Recognition of a Plant CID Domain by a Nanobody

The surface covered by this 122-residue nanobody is a largely helical face of a CID domain-containing protein from flowering plants (Mesangiospermae). It presents aliphatic and aromatic side chains alongside a few polar and charged ones. All structures here are computed, and each effect on binding is a judgment drawn from a model's scoring of the interface, with nothing measured.

Target: MSTGFSAEIFVQKLAKLNIAQQSIETLSHWCIFHHRCCQEVVDIWNKDFHSAPQERKISLLYLANDIMQNSKKDGMRYIHEFLKVIAAALDDLFTNGDDFGRNVVKRLVRETYSCFYYLIL

Starting nanobody: QVQLQESGGGLVQAGGSLRLSCAVSGSDIIILLTDWYRQAPGKQRELVASLLRNMPGQYADSVKGRFTITRDNAKNTVYLQMNSLKPEDTAVYYCHAVVVPRSDLGILRSYWGQGTQVTVSS

The two are predicted to dock like this:
């Protein structure tokens, strides 16, 4: 098996993602380690998101937030890529989700916005 | 209400230049990200250029060195300068923007323009 980044490896890891904090943080760290592949990571994330049921959409949004929060120390690569897709993803869950999904969106919007603060300065 | 209006498309000879504009209307907003996408007949929409606030532009390999994305904050307008145009650049070009209101930085919105046709004749 090859080491390092591979789209197939990421798809397999993403399939195992759940809402547990340790699951989110472990995959986030892996994604940040492979930041040179951030465009492909975010593309795969976005395709998975739009085909996912609500529970999985929530896990994916927590993953995106954790990546954005923890990658900004190493530059703006992930924030740039996620900004292309994250507003539509949040709107999808807010519009199509139940009350639990809408409350997740409300929480995550404020947390993800803190990442954008560095862009304004 | 935020609206995006593209302009500047048209017919041009191969080797020529065009400048596309995307005017972002709306009061008291911050534009975080602006993208240009294009869609040729029978093909999927593809990203051409992306400009994150306060960062250098990103470009698709097919346009790198020929296209330049810039922003005029005073006018809330984003430009795509397209030089050395090729017939392969023929497409409808769409502007996409991600904005926040200055009054509530917790609101993130994305908007699309209606598109402008670019046709490059051989």

Numbering runs sequentially along each chain, without an antibody scheme. At the outset, the binder's CDR1 loop lies against target Leu83, Lys84, Phe116 and Ile120. CDR2 meets target Met76, His80, Lys84 and Leu119, and CDR3 reaches Leu83, Ala87, Tyr113 and Phe116. Every mutation is made in the binder and compared with the baseline, the best design so far.

Trial 1. Leu108 to His with Ser110 to Thr is predicted to weaken binding. In the baseline, CDR3 residue Leu108 rests on target Leu83, Ala87 and Phe116, while Ser110 only grazes Ala87. The variant cannot be placed with confidence. A polar imidazole plausibly suits this nonpolar patch less well than leucine, though the threonine may share the blame.

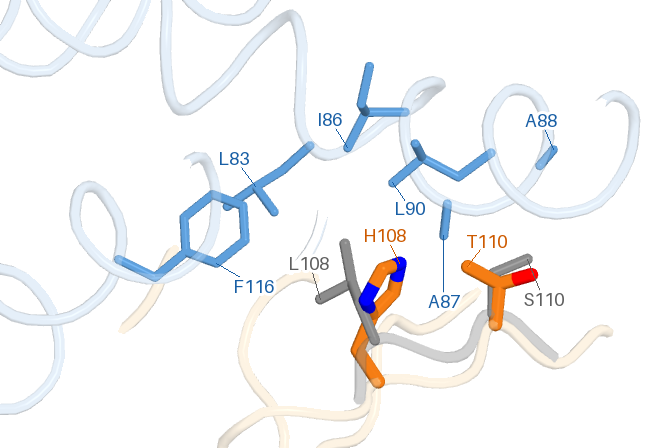
Leu108 to His and Ser110 to Thr, overlaid on the earlier pose near target Leu83, Ala87 and Phe116, with old side chains gray, new ones orange and target residues blue. The close-ups each come from a single predicted structure, whose polar contacts are dashed; only those that persist from model to model count as bonds in the text.

Trial 2. Gly106 to Pro with Ile107 to Leu is superior by the score and becomes the baseline. Gly106 only brushes target Val109 and Tyr113, whereas proline packs against Tyr113, a contact that binder Leu105 gives up. Neither residue at 107 touches the target steadily. Proline can stack on an aromatic ring and stiffen a loop, making it the likelier contributor, but it is not tested alone.

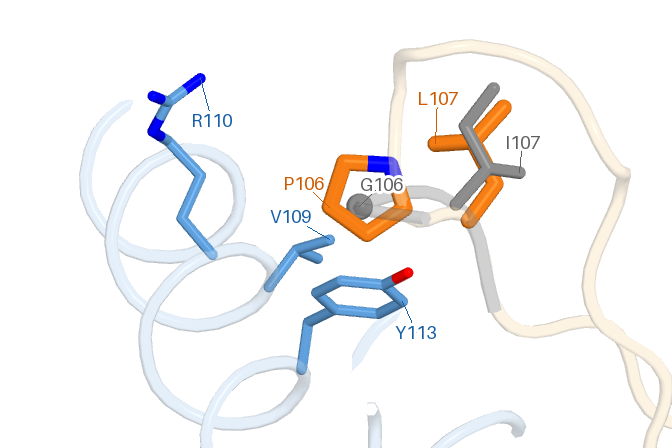
Gly106 to Pro and Ile107 to Leu, with target Val109, Arg110 and Tyr113.

Trial 3. Ile30 to Leu with Val100 to His is predicted to weaken binding greatly. Both original residues, from CDR1 and CDR3 respectively, lean on target Ile120 in this baseline, and the variant has no reliable pose. Reshaping one nonpolar partner while making the other larger and polar may spoil their joint fit.

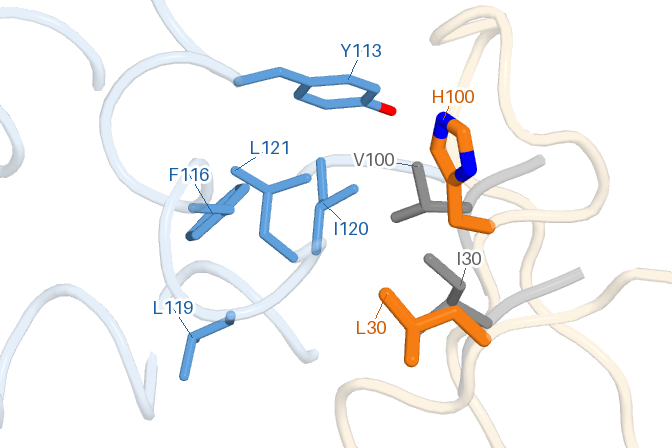
Val100 to His and Ile30 to Leu, with target Tyr113, Phe116 and Ile120.

Trial 4. His96 to Leu is far inferior by the score. The histidine, at the base of CDR3, makes only glancing contact with target Lys84, yet the model cannot settle on a complex without it. So slight a contact does not explain the loss; His96 may help support the loop.

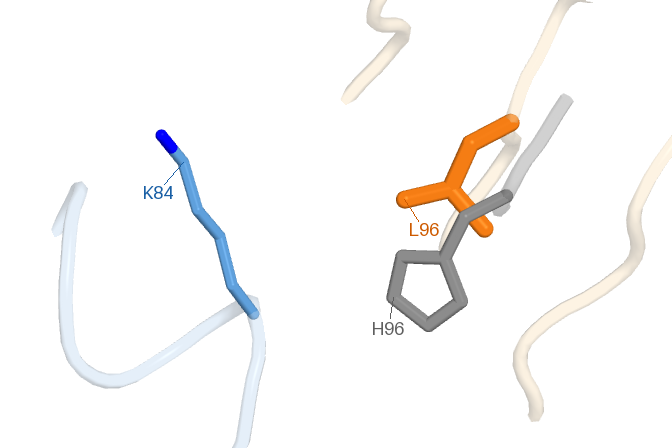
His96 to Leu, with target Lys84.

Trial 5. Ser50 to Gly with Pro106 to Arg sharply weakens predicted binding. Ser50 in CDR2 hydrogen-bonds to target His80, and Pro106 sits against Tyr113. Glycine removes the hydroxyl, while arginine replaces a compact ring with a long, charged chain. Either could account for the variant's uncertain placement.

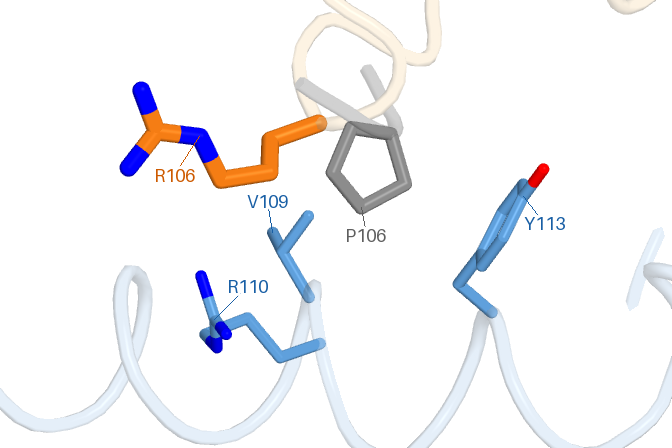
Pro106 to Arg, overlaid on the earlier pose near target Val109, Arg110 and Tyr113.

Trial 6. Ser50 to Glu with Arg109 to Val scores far below the baseline. Ser50's hydrogen bond to target His80 and binder Arg109's light touch on Ala87 give way to an unresolved interface. Glutamate might seem a good partner for His80 or Lys84, but it may be too long for a site that serine fits. The CDR3 mutation could also contribute.

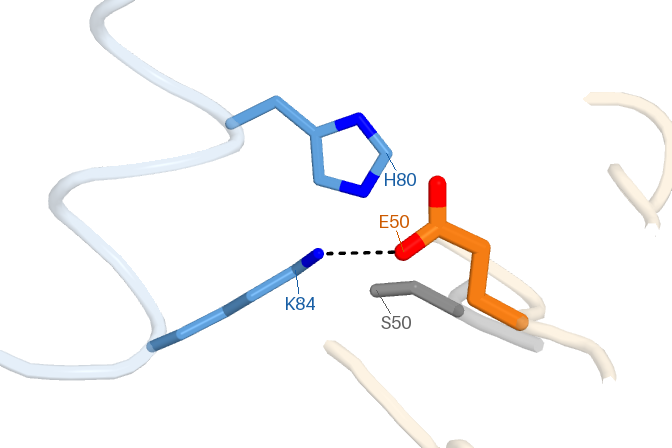
Ser50 to Glu, with target His80 and Lys84.

Trial 7. Asn54 to Gly with Leu107 to Gly is predicted to strengthen binding, and both are carried forward. CDR2 residue 54 loses its hydrogen bond to the backbone of target Leu119, although binder Arg53 bonds to that backbone in the new baseline. Position 107, previously without a steady partner, now skims target Val109, Tyr113 and Phe116. Glycine's backbone freedom may let either loop settle closer.

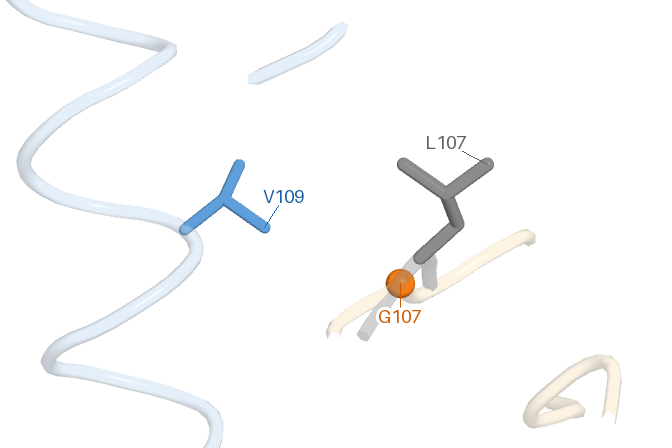
Leu107 to Gly, with target Val109.

Trial 8. Ser50 to Thr with Ser110 to Thr is predicted to weaken binding severely. Ser50 bonds to target His80, Ser110 lies at the fringe of Ala87 and Ala88, and no dependable pose remains once both change. Threonine keeps the hydroxyl but adds a methyl branch, so crowding or an altered backbone preference at either site is a possible cause.

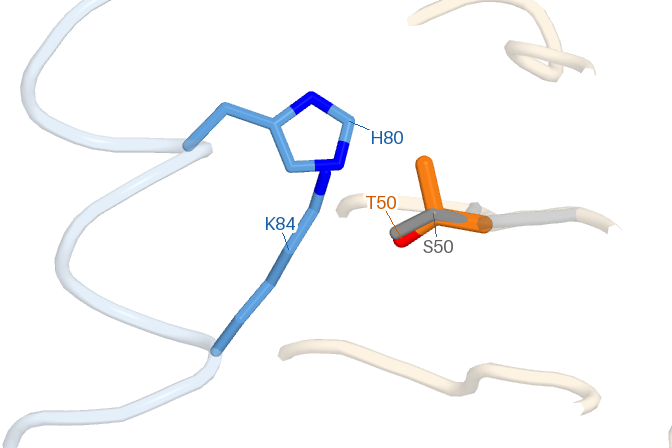
Ser50 to Thr, overlaid on the earlier pose near target His80 and Lys84.

Trial 9. Ile30 to Leu with Arg53 to Lys proves far inferior by the score. Leu30 still meets target Ile120. Lys53 keeps the hydrogen bond to the Leu119 backbone but lies against Leu119 instead of Ile120. Elsewhere, binder Val98 gains target Leu83 and Val100 loses Phe116. These modest shifts only partly explain so large a drop, which cannot be assigned to either mutation.

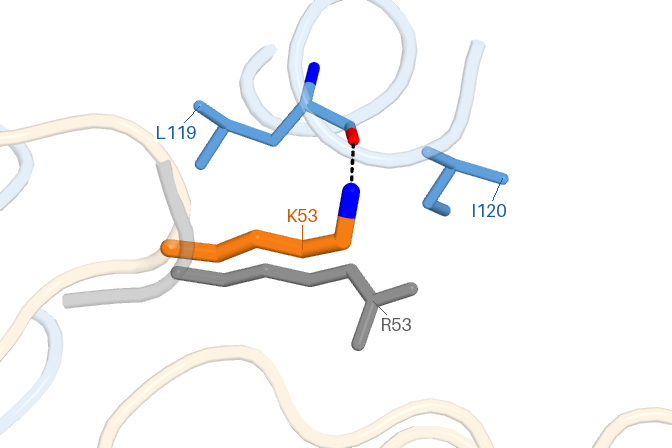
Arg53 to Lys, with target Leu119 and Ile120.

Trial 10. Pro101 to Ser leaves predicted binding essentially unchanged, and the baseline stands. Neither residue at this CDR3 position makes lasting contact with the target, which probably explains the tolerance. Binder Pro106 picks up target Val109 without evident benefit.

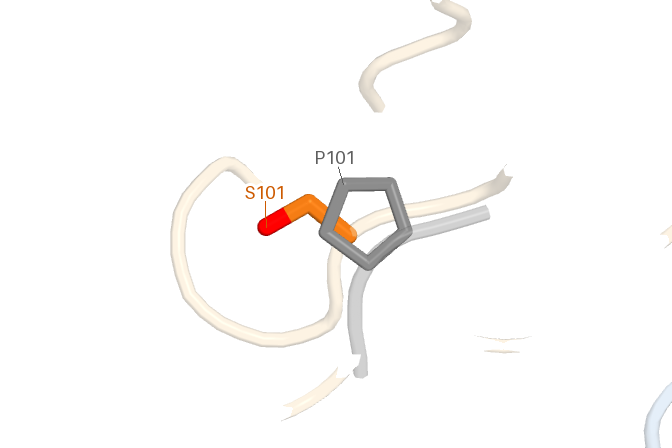
Pro101 to Ser, with no target residue close enough to be drawn.

Trial 11. Gly107 to Arg with Ser110 to Thr brings a large predicted loss of binding. Gly107 passes close to target Val109, Tyr113 and Phe116, and Ser110 to Ala87 and Ala88, but the variant's position is uncertain. A bulky cation may fit poorly beside that nonpolar surface. However, Thr110 also appears in trials 1 and 8 and could be harmful itself.

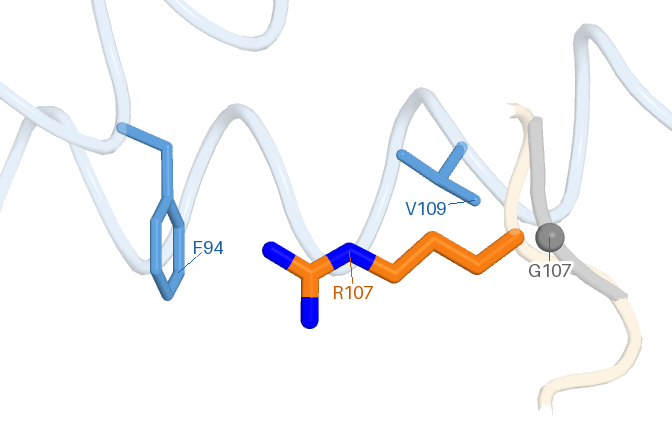
Gly107 to Arg, with target Phe94 and Val109.

Trial 12. Ile30 to Val with Asp35 to Ser, both in CDR1, is inferior by the score. Val30 retains target Ile120, and Ser35 grazes Lys84 as the aspartate does. Binder Leu32 trades Leu83 for Ile120, Arg53 loses Ile120, and Val100 loses Phe116. The shorter valine may disturb the surrounding packing, or removing a negative charge near Lys84 may cost some attraction.

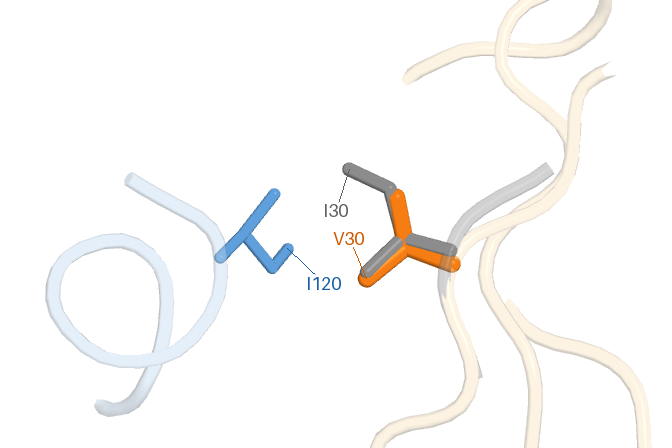
Ile30 to Val, with target Ile120.

Trial 13. Gln58 to Arg with Pro106 to Ser is expected to weaken binding greatly. Gln58 in CDR2 lies against target His80 and hydrogen-bonds to both His80 and Lys84, while Pro106 rests on Arg110 and Tyr113. The model finds no convincing arrangement for the variant. Arginine cannot accept a hydrogen bond from lysine and may repel it, and serine lacks proline's nonpolar ring.

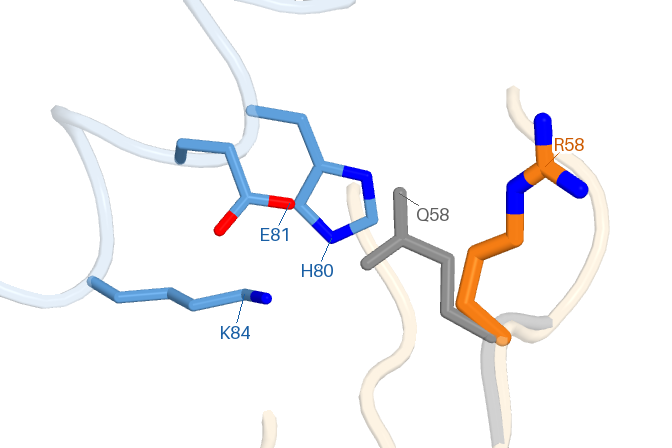
Gln58 to Arg, overlaid on the earlier pose near target His80, Glu81 and Lys84.

Trial 14. Leu33 to Ser with Asp35 to Glu falls far short of the baseline by the score. Leu33 in CDR1 covers target Leu83 and Lys84, whereas Asp35 only edges up to Lys84. The variant yields no trustworthy pose. Because glutamate preserves the charge, lost leucine packing is the more natural explanation, though the pair is not separated.

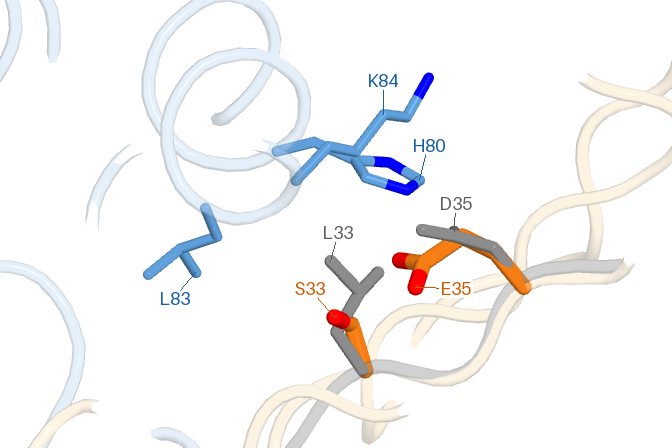
Leu33 to Ser and Asp35 to Glu, with target His80, Leu83 and Lys84.

Trial 15. Leu105 to Ile is predicted to strengthen binding and joins the baseline. Leu105 is by now back against target Tyr113; isoleucine keeps that contact, and neighboring Pro106 gains target Val109. Branching nearer the backbone may seat CDR3 more snugly. The added Val109 contact is probably not the whole reason, since it brings no gain in trial 10.

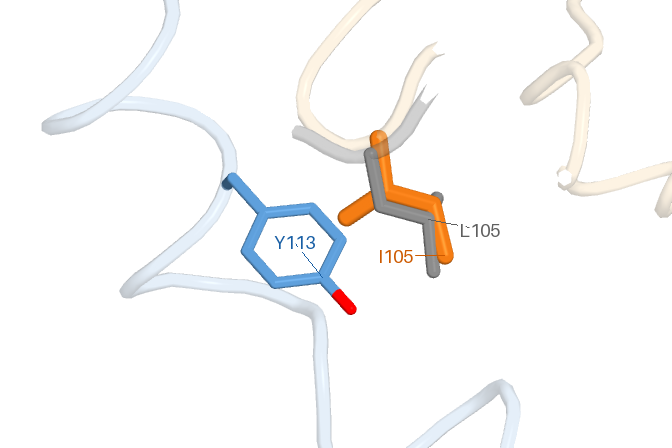
Leu105 to Ile, with target Tyr113.

Trial 16. Leu52 to Asn markedly weakens predicted binding. Leu52 in CDR2 spans target His80 and Leu119, and with asparagine the complex is no longer well defined. The two side chains are similar in size, which suggests that this site needs a nonpolar surface and repays little for burying an amide.

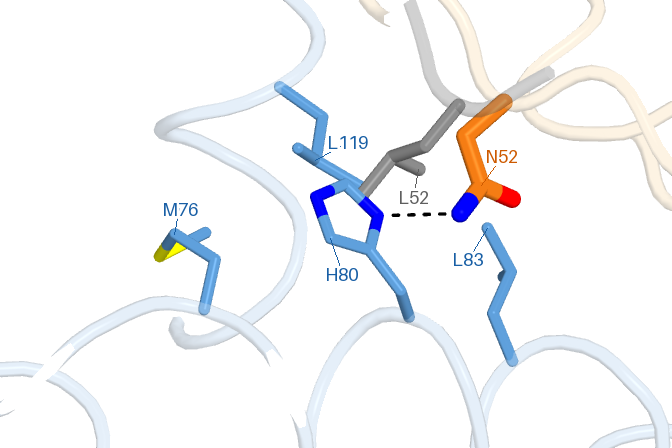
Leu52 to Asn, with target Met76, His80, Leu83 and Leu119.

Trial 17. Arg53 to Lys with Arg109 to Lys is far inferior by the score. Lys53 preserves the bond to the target Leu119 backbone but leaves Ile120, and Lys109 remains marginal at Ala87. Binder Val100 gains Tyr113 while Leu32 loses Leu83. Together with trial 9, this hints that charge alone cannot replace arginine's broad, flat guanidinium group at 53.

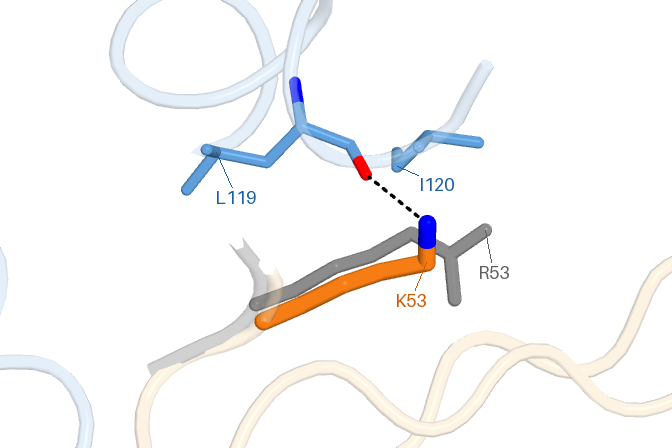
Arg53 to Lys, with target Leu119 and Ile120.

Trial 18. Arg53 to Val with Pro106 to Met is predicted to weaken binding substantially. Val53 touches target Leu119 but forfeits the backbone hydrogen bond and the Ile120 contact. Met106 keeps proline's partners, target Val109, Arg110 and Tyr113, though without its rigidity. Binder Leu52 gains Met76, Val98 gains Leu83, and Val100 loses Phe116. Each replacement of Arg53 loses Ile120, a suggestive pattern, although none is tested alone.

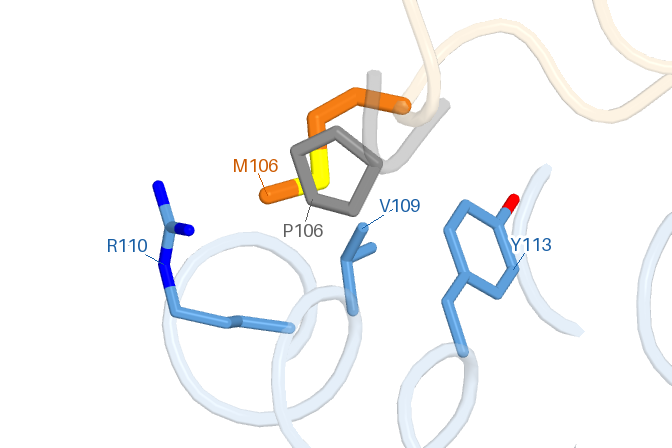
Pro106 to Met, with target Val109, Arg110 and Tyr113.

The best design is that of trial 15, which differs from the start by Asn54 to Gly, Leu105 to Ile, Gly106 to Pro and Ile107 to Gly. It is far superior to the starting nanobody by the score, and its interface is predicted with confidence.

Final nanobody: QVQLQESGGGLVQAGGSLRLSCAVSGSDIIILLTDWYRQAPGKQRELVASLLRGMPGQYADSVKGRFTITRDNAKNTVYLQMNSLKPEDTAVYYCHAVVVPRSDIPGLRSYWGQGTQVTVSS

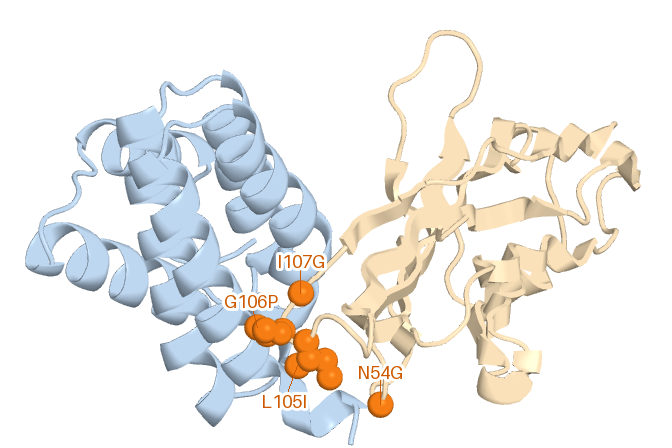
The final complex, with the target pale blue, the binder pale orange and side chains that differ from the start as orange spheres.

The predictions favor a binder that covers this target's nonpolar surface with aliphatic side chains: Ile30 on target Ile120, Leu32 on Leu83 and Phe116, Leu33 on Leu83 and Lys84, Leu52 on His80 and Leu119, Val100 on Phe116, and Leu108 on Ala87 and Phe116. Binder Met55 and framework Leu47 add contacts with Met76 and Lys84 but are never varied. Around target Tyr113, the preferred CDR3 segment is a branched Ile105, a rigid Pro106 and a small Gly107.

Among polar contacts, the predictions favor a small hydroxyl at binder position 50 for target His80, a neutral amide at 58 for His80 and Lys84, and arginine at 53 for the Leu119 backbone and Ile120. Glycine is accommodated at 54, and position 101 tolerates serine. They argue against polar replacements for the packing leucines, against leucine in place of His96, and against assuming that swaps such as Arg to Lys or Ser to Thr are harmless. The evidence is firmest for Leu52, His96, Pro101 and Ile105, where mutations are tested singly; the other tested preferences are inferred from pairs.